The binder covered a largely helical patch on an mRNA interferase from Bacillota, where exposed hydrophobic side chains lay among acidic ones, with loops along the edges. It was a 63-residue minibinder that met this surface with two helices. All structures and effects on binding described here were computed, not measured in an experiment.

Target sequence: MRRGEVYFVDFGKDKTTHKQCGIRPAVIVSNNRGNGHGPTVTVVPLTGNIHKRPEMPTHVQIPLSSCIGLKRPSMALAEQVDTVDKIKEKDKIGEIHDNLLMEQITVALQIQIGVFEEYN

Starting binder: ELRKLLRAYEQLLKETIRRRAARDAQGGEPKTPEAMTPEEEARSLKEIAEMRKELQERLKKRQ

Predicted starting complex, target first:
């Protein structure tokens, strides 16, 4: 598993949370040194609902041509970043090969975790 | 001030990604004005690098 790869991820069946559950596409955002040495990875889930609050700074549009393997345009939800066990990963479905898109996801993550005081 | 720089950086990234995607959807050769040419891409990447450096410097000064 490497940063930028897209997998189907089983987020579990616990419907008592406000988080995503079930099997959903997600992009790996954890660094590759950690990805090679531990039982978990950090992921950002993707949604096909690209029009739901698209203006949020933690939402990143993923054009279809920017990701090999995705069947439709998607939106990354950096505010729903999560740590998952590698054994919860299903099949690899694609890879984001645009390094600027990965940078935009990185900025969205920085915003989510409070790096920029302007959002605090 | 930093907020304006961050918003400009985000917008430049978004626009560059959109225009690269338009070119890729056209088979890698820009056939319409929205698709990015090699010259336009070079200028955009240089500007992105300059803005990223400035963002990092301003964040460092706040520490």
């Amino acid at each position: 598993m490497r940063r930028g790869e897209v997998y189907f991820v089983d987020f579990g069946k616990d419907k008592t949370t406000h988080k995503q559950c079930g099997i959903r596409p997600a992009v790996i955002v954890s660094n590759n040194r950690g990805n090679g040495h531990g039982p978990t990875v950090t992921v950002v889930p993707l949604t096909g609902n690209i029009h739901k609050r698209p203006e949020m700074p933690t939402h990143v549009q993923i054009p279809l041509s920017s990701c090999i393997g995705l069947k439709r345009p998607s939106m990354a939800l950096a505010e729903q970043v999560d740590t998952v066990d590698k054994i919860k990963e299903k099949d690899k479905i694609g890879e984001i090969h645009d390094n600027l898109l990965m940078e935009q996801i990185t900025v969205a993550l920085q915003i989510q975790i409070g790096v920029f005081e302007e959002y605090n | 001030e930093l907020r304006k720089l961050l918003r400009a950086y985000e917008q430049l990234l978004k626009e560059t990604i959109r225009r690269r995607a338009a070119r890729d959807a056209q088979g890698g050769e820009p056939k319409t004005p929205e698709a990015m040419t090699p010259e336009e891409e070079a200028r955009s990447l240089k500007e992105i690098a300059e803005m990223r450096k400035e963002l990092q410097e301003r964040l460092k000064k706040r520490q």

Each variant was made from the best design up to that point, called the template, and compared with it.

## Variant 1: L13->H and K14->L

The mutations L13->H and K14->L, both in the binder's first helix, were predicted to be strongly deleterious. L13 had rested against target L100 and E103, while K14 only grazed target Q104. The variant could not be placed reliably on the target. A polar histidine may have suited that leucine contact poorly, although its effect was not isolated.

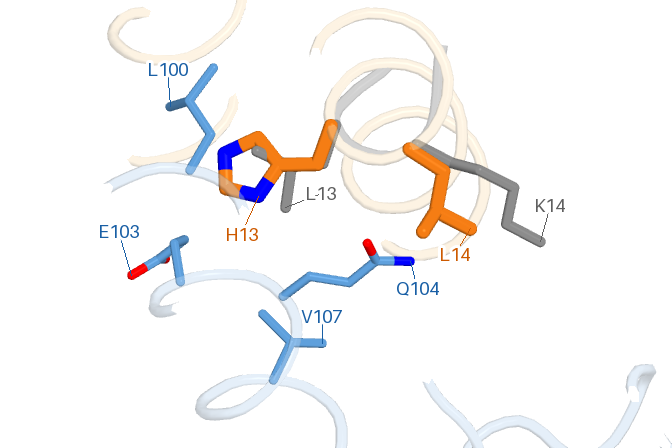
L13->H and K14->L laid onto the template's pose, with old side chains in gray, new ones in orange and target L100, E103, Q104 and V107 in blue. Here and below, any dashes link polar atoms that lie close in one sampled model; a bond that most other predictions lack is treated as absent in the text.

## Variant 2: L6->F and Y9->T

Combining L6->F with Y9->T was predicted to be very harmful. In the first helix, L6 had touched target F116, and Y9 had hydrogen-bonded to target E103 while lying against it and V107. No dependable binding mode emerged. Threonine was probably too short to replace the tyrosine, and phenylalanine may have crowded position 6.

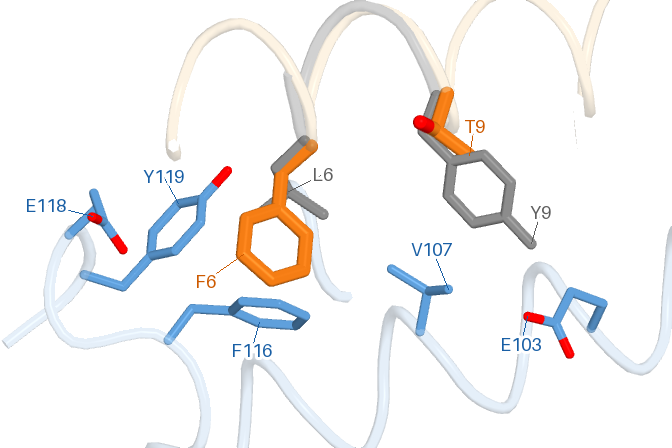
L6->F and Y9->T overlaid on the template's pose, near target E103, V107, F116, E118 and Y119.

## Variant 3: R7->Y and E10->L

R7->Y with E10->L was predicted to be strongly beneficial, and this variant became the template. Position 10, in the first helix, lay against target V107 before and after, but now offered a hydrophobic side chain in place of a carboxylate. Neither residue at position 7 made a lasting contact. Elsewhere, binder L59 reached target V115, and binder R62 reached target E117. Covering a valine with leucine avoids the cost of stripping water from a charge, a plausible explanation, though the mutations were only tested together.

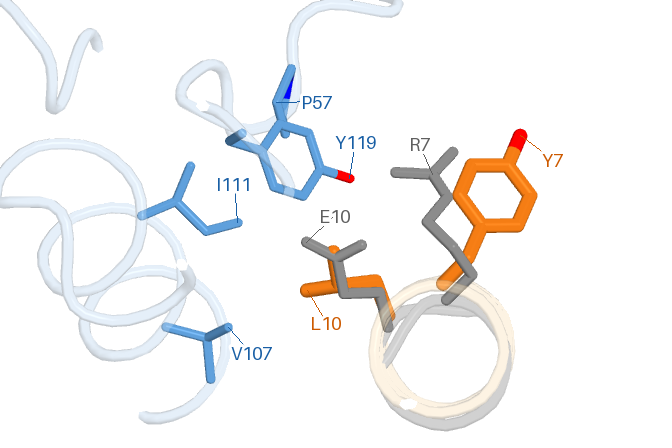
E10->L and R7->Y with target P57, V107, I111 and Y119.

## Variant 4: A21->G and L59->G

Introducing two glycines, A21->G and L59->G, was predicted to be highly deleterious. A21 had sat against target P63 and made a backbone hydrogen bond to target S65, whereas glycine merely brushed S65. In the second helix, position 59 lost its hold on target V115 and F116. Binder I17 also parted from target Q104. Besides removing contact surface, glycine may have loosened both helices.

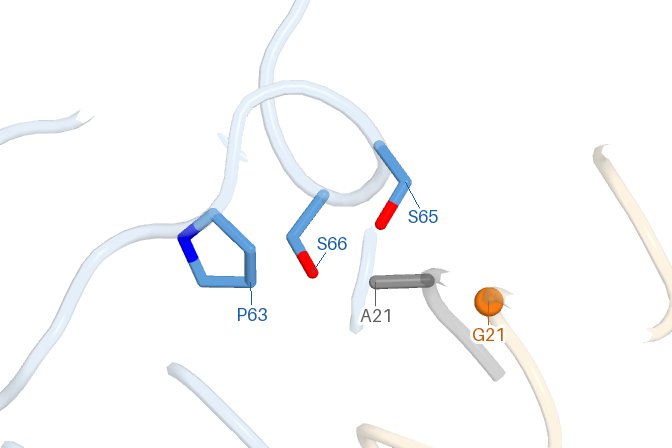
A21->G beside target P63, S65 and S66.

## Variant 5: Y9->R and A21->I

The pair Y9->R and A21->I was predicted to do severe harm. The template's hydrogen bond from Y9 to target E103 and the fit of A21 against target P63 and S65 gave way to a complex too uncertain to interpret. Arginine can pair with glutamate in principle, but a complementary charge was apparently not enough here.

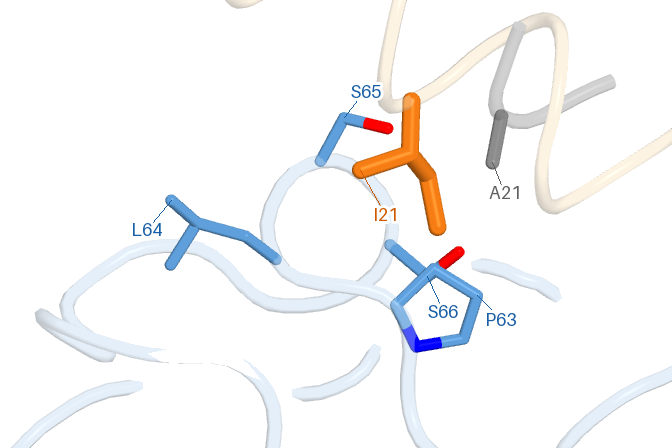
A21->I laid onto the template's pose, beside target P63, L64, S65 and S66.

## Variant 6: L10->V and L45->E

Together, L10->V and L45->E were predicted to be deleterious. The shorter valine hardly reached target V107, and glutamate at second-helix position 45 gave up the leucine's contact with target L100. Binder L13 lost target L100 and E103, and binder A21 lost its hydrogen bond to target S65, although binder D24 now touched that serine. Thinner hydrophobic coverage at both mutated sites probably contributed.

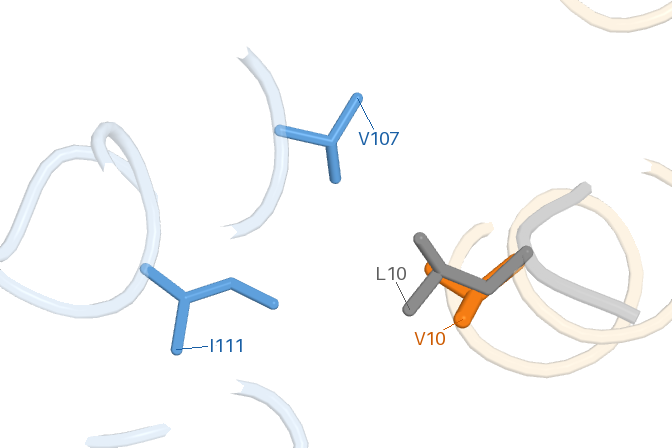
L10->V with target V107 and I111.

## Variant 7: L13->V and L45->R

A strongly harmful effect was predicted for L13->V plus L45->R. The two leucines had converged on target L100 from different helices, with L13 also meeting target E103 and Q104. The variant had no trustworthy placement, so it is only an inference that a shorter side chain and a charged one broke up this hydrophobic cluster.

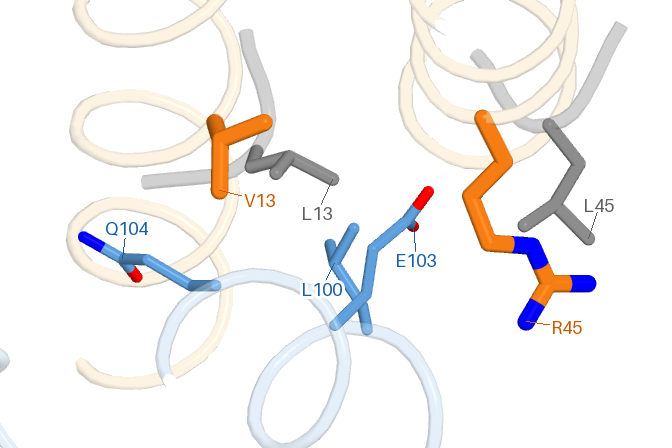
L13->V and L45->R around target L100, E103 and Q104.

## Variant 8: L2->A and R20->D

L2->A combined with R20->D was predicted to be severely deleterious. L2, in the binder's N-terminal loop, had touched target E118. R20, in the first helix, had formed a salt bridge with target D98, hydrogen-bonded to target N99 and leaned on target L100. The new arrangement was unresolved, but an aspartate facing D98 would be expected to turn attraction into repulsion.

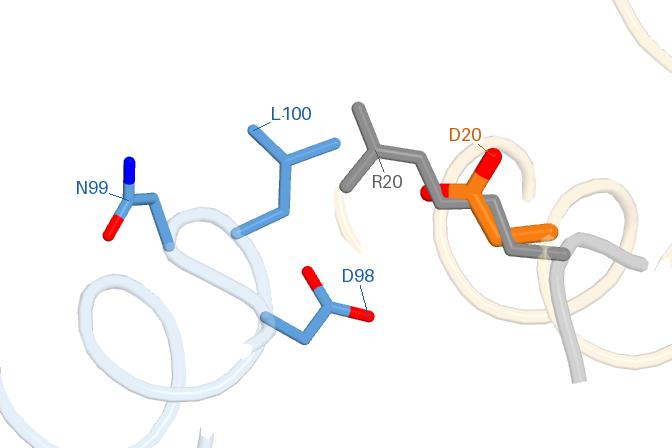
R20->D with target D98, N99 and L100.

## Variant 9: R3->N and L6->A

The mutations R3->N and L6->A were predicted to be helpful and were carried forward. Position 3 exchanged its contact with target E118 for a faint one with target F116. Alanine at position 6 kept F116 but released target I111 and Y119. Meanwhile, binder L2 moved from target E118 to F116, and binder Y7 settled against target P57 and I111. Smaller side chains may have let this end seat better, outweighing the loss of the hydrogen bond from binder A21 to target S65 and of binder R62's packing against target E117.

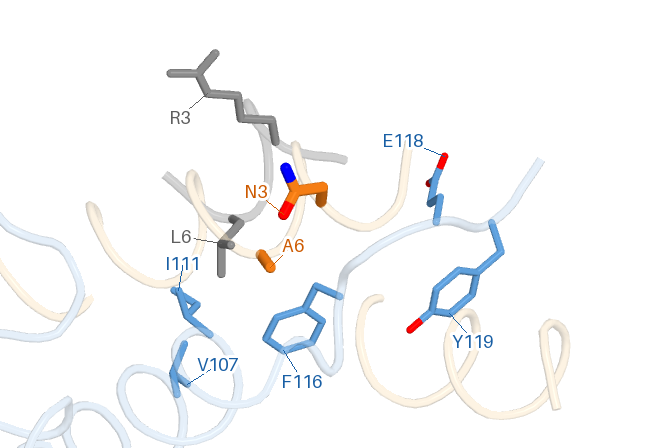
L6->A and R3->N with target V107, I111, F116, E118 and Y119.

## Variant 10: R20->N and L55->V

Pairing R20->N with L55->V was predicted to be very harmful. R20 had engaged target D98 and L100, and second-helix L55 had lain against target F116. No convincing complex was obtained. Asparagine cannot form a salt bridge and valine has less reach than leucine, so either mutation could have been responsible.

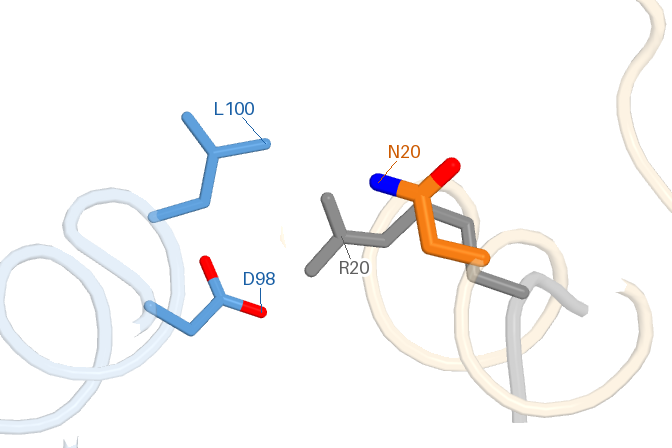
R20->N next to target D98 and L100.

## Variant 11: R20->G and L45->K

For R20->G with L45->K, the predicted effect was deleterious. Neither new residue stayed in touch with the target, which removed the salt bridge to target D98 and both positions' contacts with target L100. The penalty was milder than in the other variants at position 20, but different partner mutations prevented a clean ranking of the replacements.

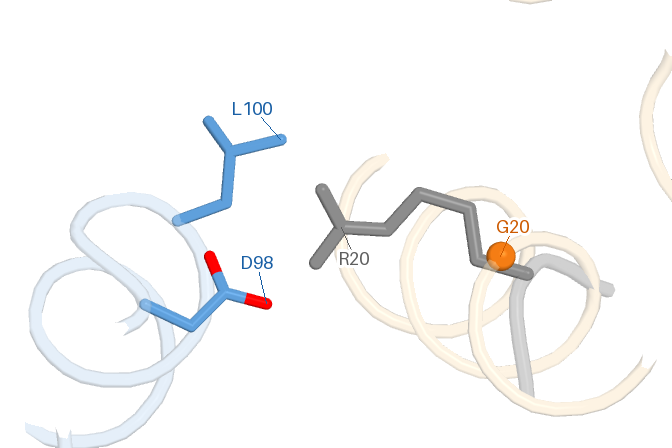
R20->G next to target D98 and L100.

## Variant 12: L45->E and I48->L

Two second-helix mutations, L45->E and I48->L, were predicted to be strongly deleterious. Both original residues had touched target L100. Leucine at 48 still did, while glutamate at 45 did not. L45->E had accompanied a smaller penalty in variant 6, so side-chain shape at 48 or the changed template may also have mattered.

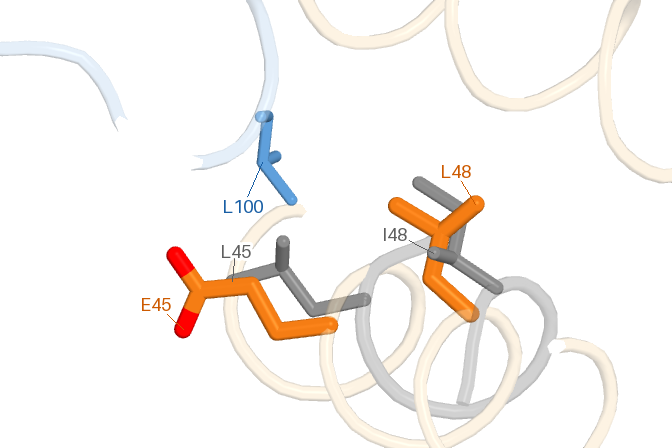
I48->L and L45->E around target L100.

## Variant 13: L10->A and R62->E

L10->A alongside R62->E was predicted to be harmful. L10 had fitted against target P57, Q104 and V107, whereas alanine only skimmed target Q104, V107 and I111. Near the binder's C-terminus, R62 had hydrogen-bonded to the backbone of target V115 and E117, and glutamate instead put a negative charge near target E118. Lost packing and repulsion were both plausible costs.

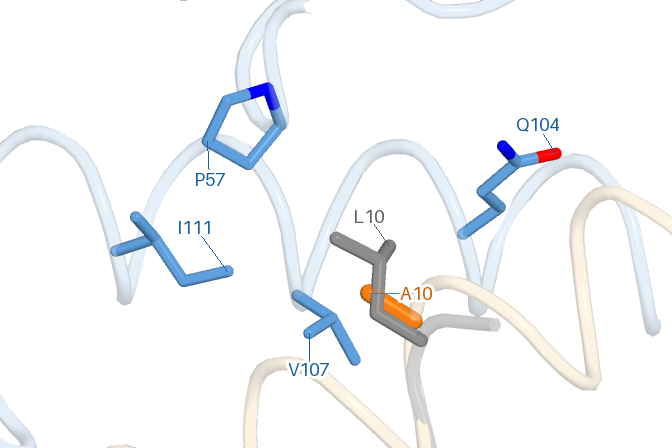
L10->A with target P57, Q104, V107 and I111.

## Variant 14: L2->Q and D24->E

L2->Q and D24->E were predicted to be beneficial, making this the new template. Position 2 let go of target F116, while position 24, in the first helix, stayed against target S65. Binder L5 and A6 gained backbone hydrogen bonds to target E118, and A6 also nestled against it. In exchange, binder Y7 left target P57 and I111, and binder R62 lost its hydrogen bond to target V115. The gain may have come from the rearranged N-terminus or from glutamate's greater preference for helices.

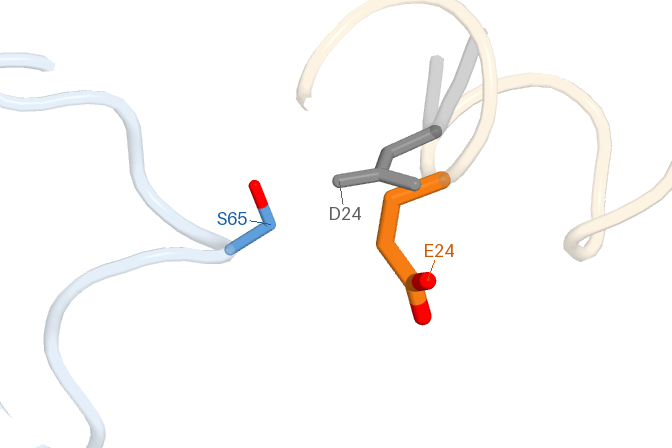
D24->E beside target S65.

## Variant 15: I17->V and A21->I

A harmful effect was predicted for I17->V with A21->I. From the first helix, I17 had spanned target P63, L100, L101 and Q104, of which valine retained only L100. Isoleucine at 21 still met target P63, but binder E24 lost target S65. New contacts from binder L13 and K14 to target Q104 did not compensate. Valine probably underfilled its site, and bulk at 21 may have added to the cost.

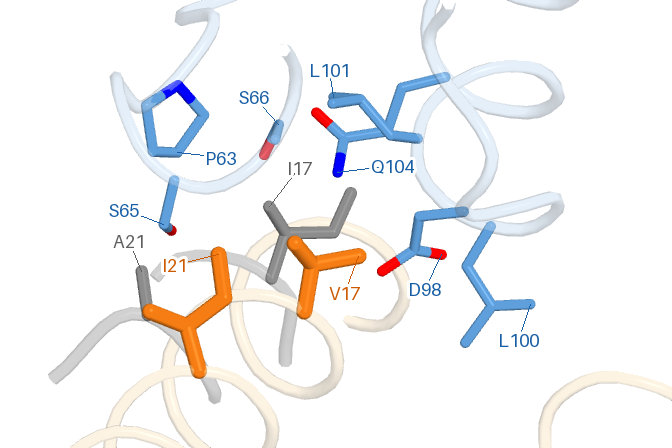
I17->V and A21->I among target P63, S65, L100, L101 and Q104.

## Variant 16: Y9->R and E24->P

Y9->R, this time with E24->P, was predicted to be highly deleterious. Y9 had engaged target E103 and V107, and E24 had touched target S65, but the variant found no well-defined position. Proline may have disrupted the helix. Still, every variant that replaced Y9 fared very badly, which suggested that the tyrosine itself mattered.

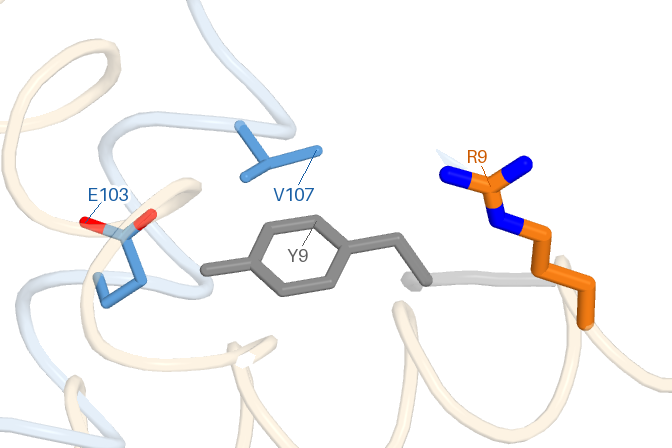
Y9->R with target E103 and V107.

## Variant 17: I17->T and K31->L

The combination of I17->T and K31->L was predicted to be deleterious. Threonine kept target L101 but lost target P63, L100 and Q104, while loop position 31 made no stable contact in either form. Binder K14 replaced binder L10 against target Q104 and hydrogen-bonded to the backbone of target H59. The smaller, more polar residue at 17 was the likelier cause, consistent with variant 15.

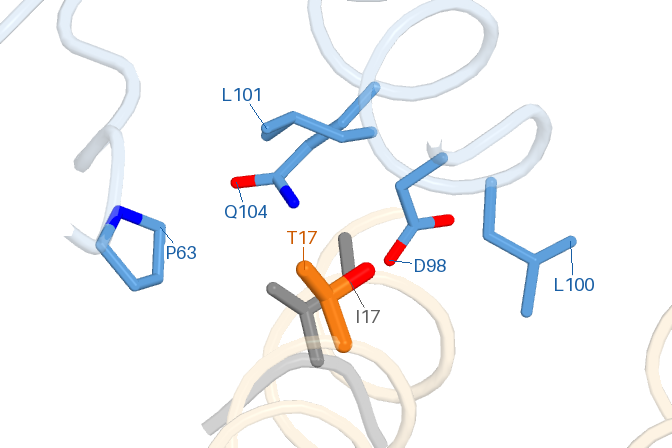
I17->T with target P63, D98, L100, L101 and Q104.

## Variant 18: A21->T and L55->W

A21->T together with L55->W was predicted to be severely harmful. Position 21 still touched target P63, and position 55 still touched target F116. Binder I17 lost P63, and binder E24 traded its packing against target S65 for a hydrogen bond. These modest shifts did not explain so large a penalty, although both larger side chains may have been hard to accommodate.

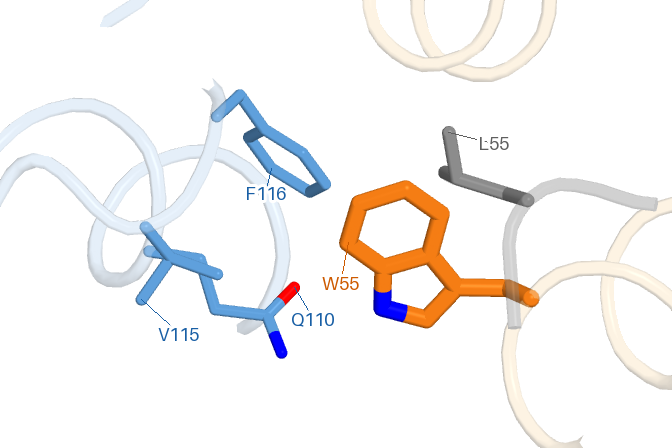
L55->W with target Q110, V115 and F116.

## The resulting design and the target's preferences

The best design overall was variant 14, which carried L2->Q, R3->N, L6->A, R7->Y, E10->L and D24->E. Its interface was modelled with confidence, and its predicted binding was far better than that of the starting binder.

Final binder: EQNKLAYAYLQLLKETIRRRAAREAQGGEPKTPEAMTPEEEARSLKEIAEMRKELQERLKKRQ

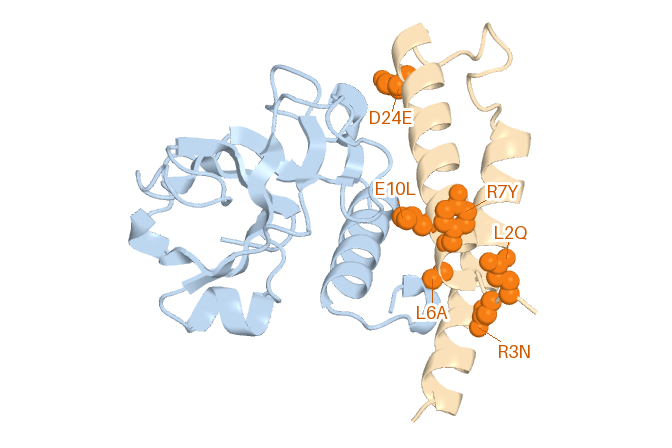
The final complex, with the target in pale blue, the binder in pale orange and side chains that differ from the start as orange spheres.

The predictions favored a hydrophobic center, with binder T16, I17, L45 and I48 around target L100, and binder L13 alongside on target E103 and Q104. Isoleucine at 17 reached across to target P63, and leucine at 10 suited the surface near target P57, Q104 and V107. Binder L55 and L59 covered target F116, while small alanines were preferred at 6 and 21.

Around that center, they favored matched polar partners: binder R20 with target D98, binder Y9 and R52 with target E103, and the backbone of binder residues 5 to 7 with target E118. Because mutations came in pairs, individual preferences remained inferences, and T16 and R52 were never varied. With that caution, the predictions argued against charge at 45, shorter or polar side chains at 10, 13 and 17, extra bulk at 21, glycine or proline in the contacting helices, and any of the tested replacements for Y9 or R20.